Reading an antibody's grip on the acyl carrier protein AcpP

Target, bacterial acyl carrier protein AcpP: MSDTAERVKKIVIEHLGVDADKVTEQASFIDDLGADSLDTVELVMAFEEEFGVEIPDDAAETILTVGDAVKYIDKASA
Starting binder, an antibody Fv with heavy chain (HC) and light chain (LC): VH: QVQLQQPGAELVKPGASVKLSCKASGYTFTRATMHWVKQRPGRGLEWIGRILPLNGITKYNEKFKSKATLTVDKPSSTAYMQLSSLTSEDSAVYYCARTLVGKGFRLDYWGQGTTVTVSS VL: QAVVTQESALTTSPGETVTLTCRSSTGAVGDGYIVNWVQEKPDHLFTGLIGGTSNRIPGVPARFSGSLIGNKAALTITGAQTEDEAIYFCALRYGGILVFGGGTKLTVL

This is the structural model for those sequences.
Amino acid sequence: MSDTAERVKKIVIEHLGVDADKVTEQASFIDDLGADSLDTVELVMAFEEEFGVEIPDDAAETILTVGDAVKYIDKASA
Amino acid sequence: QVQLQQPGAELVKPGASVKLSCKASGYTFTRATMHWVKQRPGRGLEWIGRILPLNGITKYNEKFKSKATLTVDKPSSTAYMQLSSLTSEDSAVYYCARTLVGKGFRLDYWGQGTTVTVSS
Amino acid sequence: QAVVTQESALTTSPGETVTLTCRSSTGAVGDGYIVNWVQEKPDHLFTGLIGGTSNRIPGVPARFSGSLIGNKAALTITGAQTEDEAIYFCALRYGGILVFGGGTKLTVL
Repeated sequence: MSDTAERVKKIVIEHLGVDADKVTEQASFIDDLGADSLDTVELVMAFEEEFGVEIPDDAAETILTVGDAVKYIDKASA
Repeated sequence: QVQLQQPGAELVKPGASVKLSCKASGYTFTRATMHWVKQRPGRGLEWIGRILPLNGITKYNEKFKSKATLTVDKPSSTAYMQLSSLTSEDSAVYYCARTLVGKGFRLDYWGQGTTVTVSS
Repeated sequence: QAVVTQESALTTSPGETVTLTCRSSTGAVGDGYIVNWVQEKPDHLFTGLIGGTSNRIPGVPARFSGSLIGNKAALTITGAQTEDEAIYFCALRYGGILVFGGGTKLTVL
């Protein structure tokens, strides 16, 4: 698991209160982890702050799973 | 130092509306979510809802959806809660409290509360 | 509609360890729950103690700790002090909704 993936997972666990074993790459924030739309905006804001990246609204719309977040952050950080 | 400043008291008549304010200072207003909480003597605390000042998105306790409306004014770093169609059941102390985005879910700072008295 | 239950009152003595508990009517406090502990002192002085279930808020004395014990959330005060006499509320966040317990009056004699 990459450093980015570990840090994303920690943020997700802390924000949503879910068990760590539920936070897989394929996990959907809404469908699998119980996030509502406000939660997803707050998660994106937390990712921006943690990684020092910008996630514009159109990019944020493509971030539906934990894996989507990791991929975007890795690309934006490169 | 984080502060959430609320007026101490509001006296209002039944059937009217009141708009309660919570002025934030000491942090970036758009990087935290503001919560509102009702306290009546002997009834404990009830969560009313939350608002994210960045974009104005809200989440309400179903019990308060038709009673409370949460808004913000970003330039003044002020959150508002409007209570409509006031009855004696709305007489309470109302607090604002914040959670920072990205630091887990932590209700770390609270306002001193506004005492709303609904009397004829 | 969860009901969050706390002890109504507990008595301890300075230097003792005391544990307050917080239970949800909808099930074990765990997956999908986030626990906050908040202290109320006179007059309506609320301060956060614990968020994220176990994370001490900066500036809170180290004697306060949060945990999960069995099916409940717990606030432990290790070495209680007289200034810890207060009302302690837990708040459970589940499914984006926050529900407060009824509060525990802690007396330190």

Let us look at the site first. AcpP, which carries growing fatty acyl chains during fatty acid synthesis, offers the antibody a surface that is both acidic and greasy. One helix presents target Leu38, Val41 and Met45 among the acids Asp39, Glu42, Glu48 and Glu49. Nearby, the end of another helix, with Ile13, Glu14, His15 and Leu16, runs into a loop holding Gly17, Val18 and Asp19. In the starting design, HC lies mostly over the first of these regions and LC mostly over the second. Binder residues are numbered sequentially along each chain, not by an antibody scheme. Structures and outcomes alike are computed, read from predicted models of the interface, and nothing here is measured. The reference is always the best design so far, and each mutant is compared with it.

I am curious whether LC D31Y is predicted to leave the target bound more firmly than the reference, here the starting design. LC Asp31 sits in CDR-L1. Its side chain hydrogen-bonds to the backbone of target Asp19 and forms a salt bridge with target Lys22, yet it also places a negative charge close to that of Asp19.

Result: No, the mutant is predicted to bind less firmly, and the reference stays. Tyr31 still packs on target Asp19, but the hydrogen bond and the salt bridge are gone. The likely reason is that an uncharged tyrosine cannot replace aspartate's attraction to Lys22, even though it removes the like-charge contact.

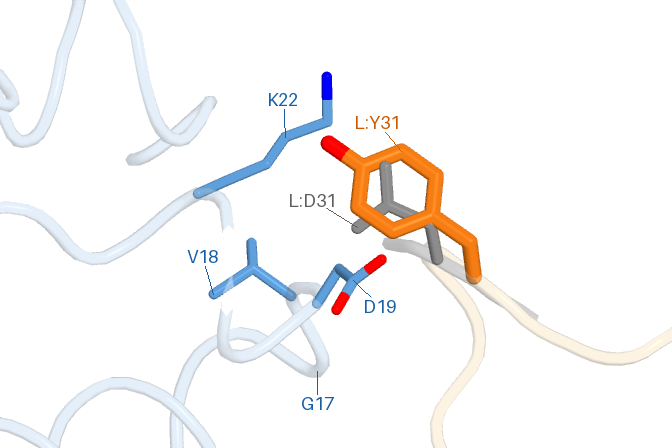
LC D31Y near target Gly17, Val18, Asp19 and Lys22, with the old side chain in gray, the new one in orange and the target's residues in blue. Throughout, dashed lines are the polar contacts of just the one model drawn; the text follows the consensus of the predictions, so the two can differ.

Does HC L54Y weaken or strengthen the binder's predicted grip on the target? HC Leu54, in CDR-H2, packs on target Met45 alone.

Result: It strengthens the predicted grip, and this mutant becomes the reference. Tyr54 packs on both target Val41 and Met45. Elsewhere, HC Arg31 gains a salt bridge with target Glu48 and HC Val101 reaches Ala46, while HC Leu52 loses its packing on Leu38. A larger aromatic side chain probably covers more of this greasy patch.

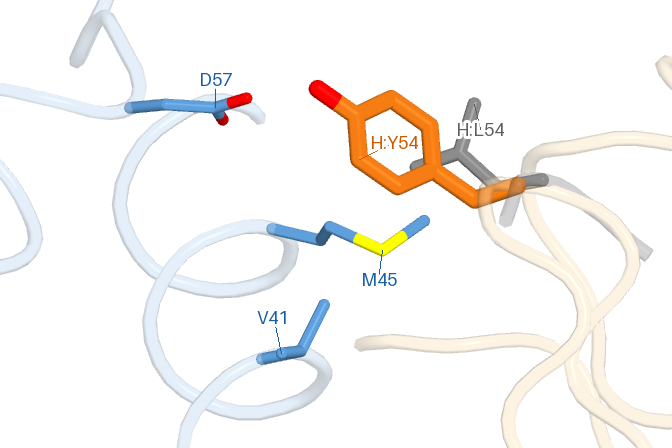
HC L54Y beside target Val41, Met45 and Asp57.

Is HC G104H + F105K predicted to bind more strongly than the reference? Both residues sit in CDR-H3, and both make only slight contact with target Glu14.

Result: No, predicted binding weakens greatly, and the reference stays. This is instructive, because the new contacts look attractive: His104 hydrogen-bonds to target Glu14, while Lys105 packs on His15 and forms a salt bridge with Glu42. Meanwhile LC Asp31 loses its hydrogen bond and its packing at Asp19, along with its packing on Lys22. Perhaps the gains on HC come at the expense of LC, but the pair cannot be separated.

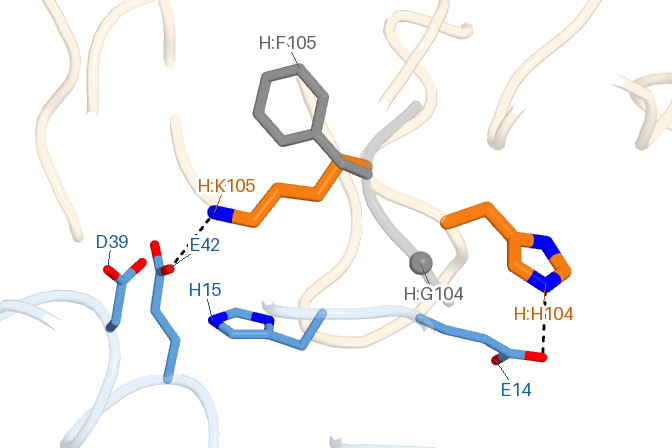
HC G104H + F105K near target Glu14, His15, Asp39 and Glu42.

Would HC L52I be expected to hold the target more firmly than the reference does? HC Leu52, in CDR-H2, packs on target Val41, Glu42 and Met45. The substitution keeps the side chain's size and greasiness but moves its branch closer to the backbone.

Result: No, it is predicted to hold far less firmly, and the reference stays. The model no longer places the mutant on the target with confidence, so no new contacts can be read. Since size and polarity hardly change, the shape of the side chain is the likely culprit.

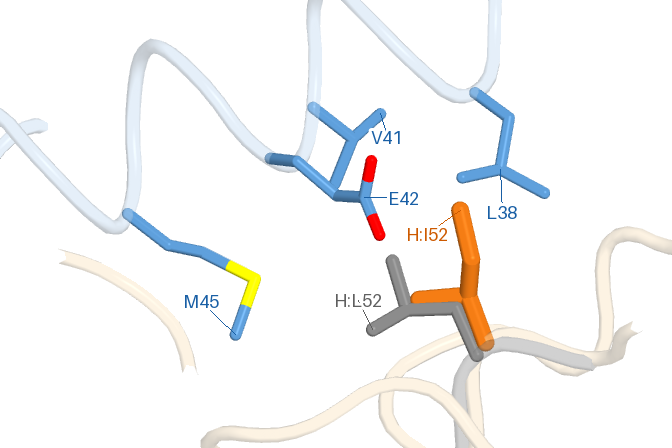
HC L52I laid onto the earlier design's pose, with target Leu38, Val41, Glu42 and Met45.

What of HC V101Y + G102I: does it weaken or strengthen the predicted grip? In CDR-H3, Val101 packs on target Glu42, Met45 and Ala46, while its neighbor Gly102 only grazes Ala46.

Result: It weakens the predicted grip severely, and the reference stays. Again the model gives no trustworthy placement. Both substitutions add bulk, which this close-packed spot may not accommodate, though the pair does not tell us which one does the harm.

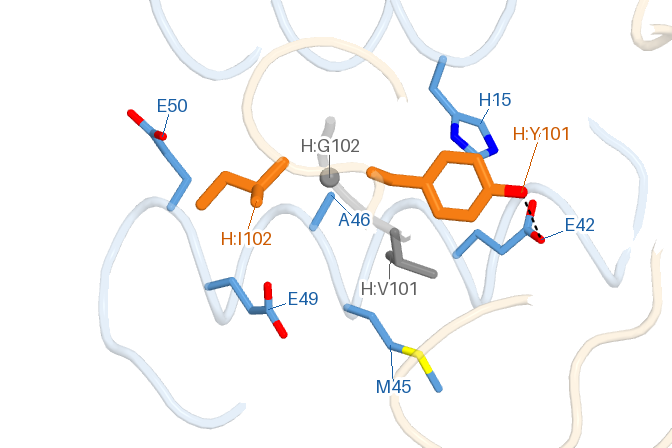
HC V101Y + G102I near target His15, Glu42, Met45, Ala46, Glu49 and Glu50.

Does HC R31K + LC G32A improve on the reference in predicted binding? HC Arg31, in CDR-H1, packs on target Met45, hydrogen-bonds to its backbone and forms a salt bridge with Glu48. LC Gly32, in CDR-L1, shares a backbone-to-backbone hydrogen bond with target Gly17.

Result: No, predicted binding falls sharply, and the reference stays. Lys31 keeps only a salt bridge, now with target Glu49, and Ala32 merely grazes Gly17. LC Asp31 also loses its hydrogen bond and packing at Asp19 and its packing on Lys22, although HC Leu52 gains packing on Leu38. Lysine keeps arginine's charge but not its several hydrogen-bonding groups, which may matter here; how the blame is shared remains open.

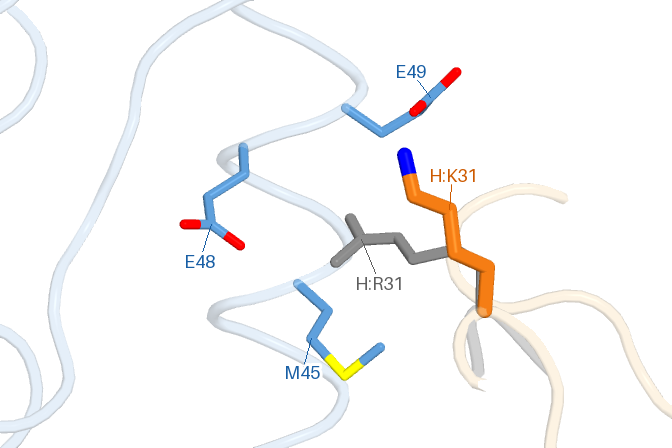
HC R31K near target Met45, Glu48 and Glu49.

Is the target predicted to be bound more firmly once LC Y33H is made? LC Tyr33, in CDR-L1, only brushes target Gly17.

Result: No, less firmly by prediction, and the reference stays. His33 makes no steady contact with the target, and nearby LC Asp31 loses its hydrogen bond, packing and like-charge contact at target Asp19. The effect may therefore be indirect, passing through the loop.

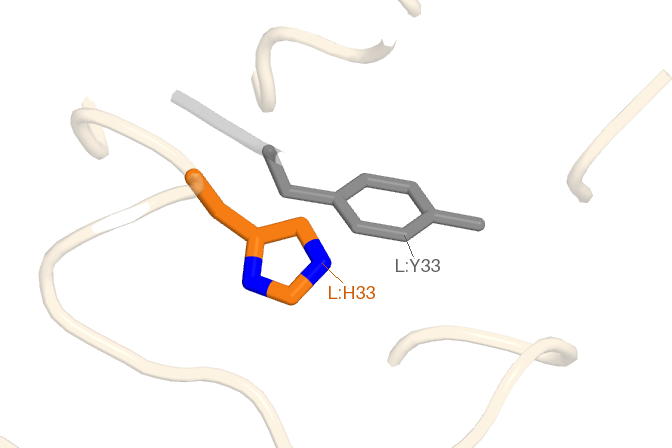
LC Y33H, with no target residue close enough to be drawn.

Does HC R50F + L52F weaken the predicted grip or strengthen it? HC Arg50 packs on target Leu38 and forms a salt bridge with Asp39; HC Leu52 packs on Val41, Glu42 and Met45.

Result: It weakens the predicted grip drastically, and the reference stays. No reliable placement emerges. Phenylalanine cannot supply the positive charge that Arg50 offers to target Asp39, a plausible part of the loss, but the bulkier residue at position 52 may contribute too.

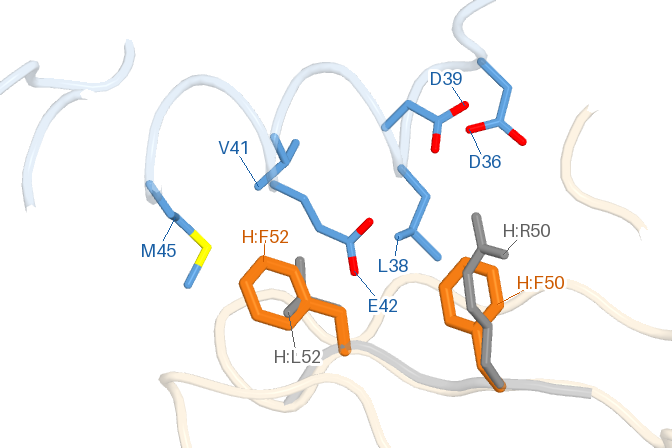
HC R50F + L52F laid onto the earlier design's pose, with target Asp36, Leu38, Asp39, Val41, Glu42 and Met45.

Return to position 54: is HC Y54I predicted to bind more strongly than the reference? Tyr54 packs on target Val41 and Met45.

Result: No, predicted binding weakens, and the reference stays. Ile54 packs on target Met45 only, and HC Arg31 loses its salt bridge with Glu48. As with leucine earlier, a smaller aliphatic side chain seems to cover too little.

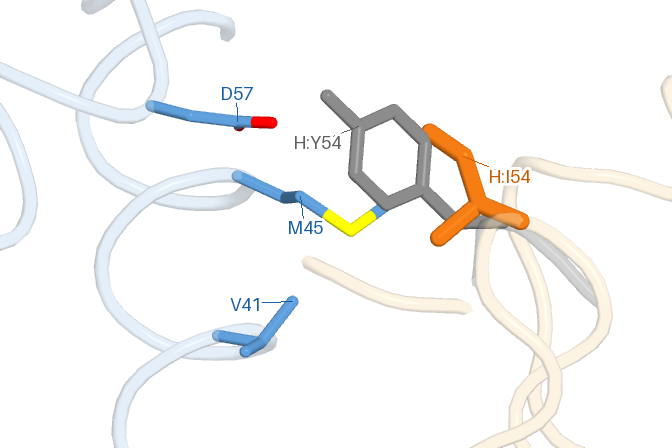
HC Y54I beside target Val41, Met45 and Asp57.

Now a pair spanning both chains: is HC F105L + LC R93N predicted to hold the target more firmly than the reference? HC Phe105 only touches target Glu14 lightly. LC Arg93, in CDR-L3, hydrogen-bonds to the backbone of His15 and forms a salt bridge with Asp39.

Result: Yes, more firmly by prediction, and this mutant becomes the reference. Asn93 hydrogen-bonds to the backbone of target Glu14 and His15, while Leu105 grazes those same residues. HC Arg50 gains a salt bridge with Glu42, HC Lys59 gains one with Asp39, and HC Leu52 regains Leu38. In exchange, HC Val101 loses Glu42, and LC Asp31 loses its hydrogen bond and packing at Asp19. A short polar asparagine suits backbone hydrogen bonding, but the credit cannot be divided between the two substitutions.

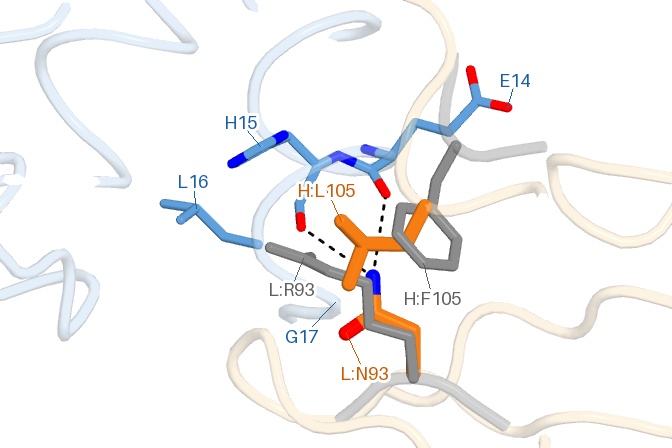
LC R93N + HC F105L, with the old binder laid onto the new pose, near target Glu14, His15, Leu16 and Gly17.

Might LC I34R strengthen the predicted grip, or does it weaken it? LC Ile34, in CDR-L1, packs on target Ile13, Glu14 and Gly17.

Result: It weakens the predicted grip, and the reference stays. Arg34 hydrogen-bonds to the backbone of target Gly17 and forms a salt bridge with Asp19. These polar gains apparently do not repay the lost greasy contact with Ile13.

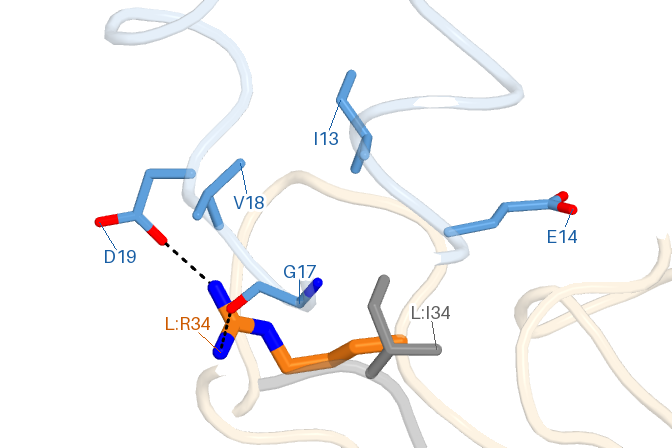
LC I34R near target Ile13, Glu14, Gly17, Val18 and Asp19.

Does HC G102M raise the predicted binding above that of the reference? HC Gly102 barely meets target Ala46.

Result: No, predicted binding weakens, and the reference stays. Yet Met102 packs on target Ala46 and Glu49, HC Arg31 also packs on Glu49, and LC Asn55 gains a hydrogen bond to Glu14. The contacts do not explain the loss.

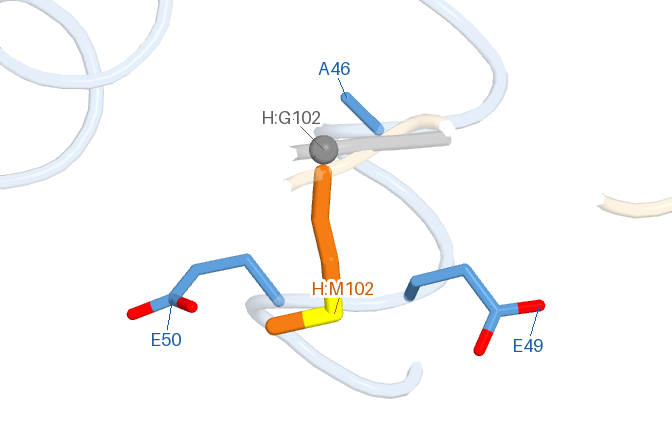
HC G102M near target Ala46, Glu49 and Glu50.

Is the target predicted to be held more firmly after LC Y94S? LC Tyr94, in CDR-L3, makes only slight contact with target Leu16 and Gly17.

Result: Yes, more firmly by prediction, and this mutant becomes the reference. Ser94 touches the same two residues just as lightly, so the contacts offer no explanation for the gain.

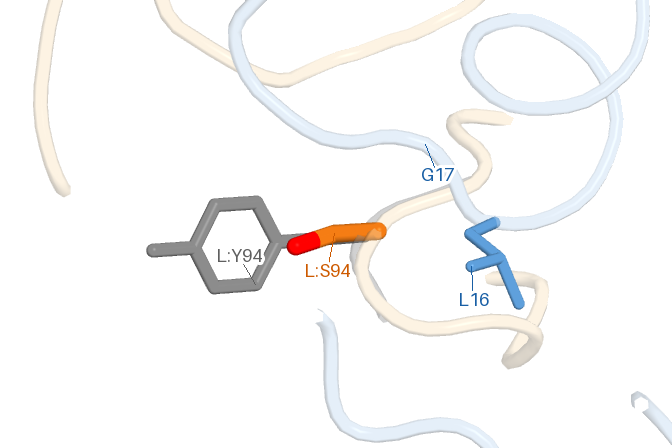
LC Y94S near target Leu16 and Gly17.

Taken alone, does LC G32A weaken or strengthen the predicted grip? In the present reference, the backbone of LC Gly32 hydrogen-bonds to target Asp19.

Result: Neither; the predicted grip is essentially unchanged, and the reference stays. Ala32 loses that hydrogen bond and only skims target Gly17, but LC Asp31 no longer sits close to the like charge of Asp19. Perhaps the loss and the relief offset each other.

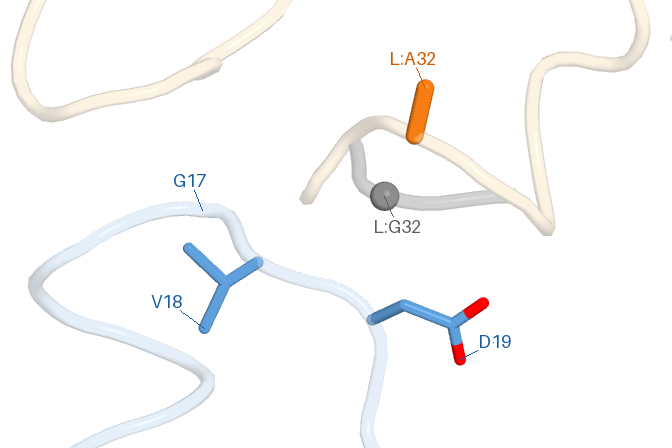
LC G32A near target Gly17, Val18 and Asp19.

Is HC G104K predicted to bind more strongly than the reference? HC Gly104 lightly touches target Glu14 and His15.

Result: No, predicted binding weakens greatly, and the reference stays. The model finds no dependable placement, so the cause cannot be read from contacts. A long, charged side chain is probably a poor substitute for glycine here, even near an acidic residue.

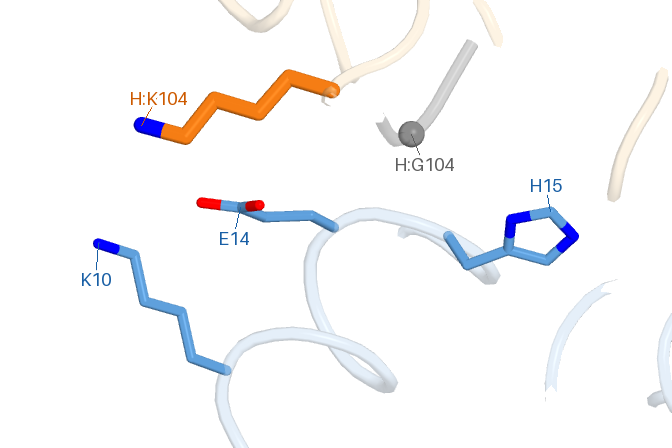
HC G104K near target Lys10, Glu14 and His15.

The best design overall is therefore the one carrying HC L54Y + F105L and LC R93N + Y94S, predicted to bind far more strongly than the start.

Final binder: VH: QVQLQQPGAELVKPGASVKLSCKASGYTFTRATMHWVKQRPGRGLEWIGRILPYNGITKYNEKFKSKATLTVDKPSSTAYMQLSSLTSEDSAVYYCARTLVGKGLRLDYWGQGTTVTVSS VL: QAVVTQESALTTSPGETVTLTCRSSTGAVGDGYIVNWVQEKPDHLFTGLIGGTSNRIPGVPARFSGSLIGNKAALTITGAQTEDEAIYFCALNSGGILVFGGGTKLTVL

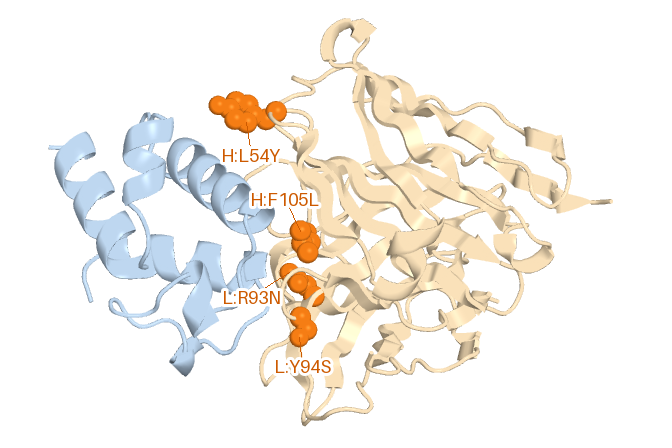
The whole final complex, with the target in pale blue, the binder in pale orange and the side chains that differ from the start as orange spheres.

What, then, does this target want from a binder? The predictions favor a greasy core ringed by positive charge on HC. Leu52 packs on target Leu38, Val41 and Met45, and even isoleucine fares far worse there. Position 54 favors tyrosine over leucine or isoleucine. Arg50 and Arg31 answer the acids Asp39, Glu42, Glu48 and Glu49; replacing either goes badly, though each is tested only in a pair. Lys59 and Arg106 also form salt bridges with target acids, but are never varied. In CDR-H3, the predictions favor keeping glycine at 104, where histidine (in a pair) and lysine both fare far worse, and at 102, where added bulk does not help. Val101 is best left alone, with less certainty.

On LC, the predictions favor a greasy Ile34 against target Ile13, Asp31 over tyrosine, and Tyr33 over histidine. Serine is preferred to tyrosine at 94, for reasons the contacts do not show. Asn93 offers hydrogen bonds to the target's backbone, though its benefit is tested only alongside HC Leu105. Position 32 appears to tolerate glycine or alanine. Above all, avoid judging a substitution by its new contacts alone: several mutants gain a salt bridge or hydrogen bond and are still predicted to bind worse.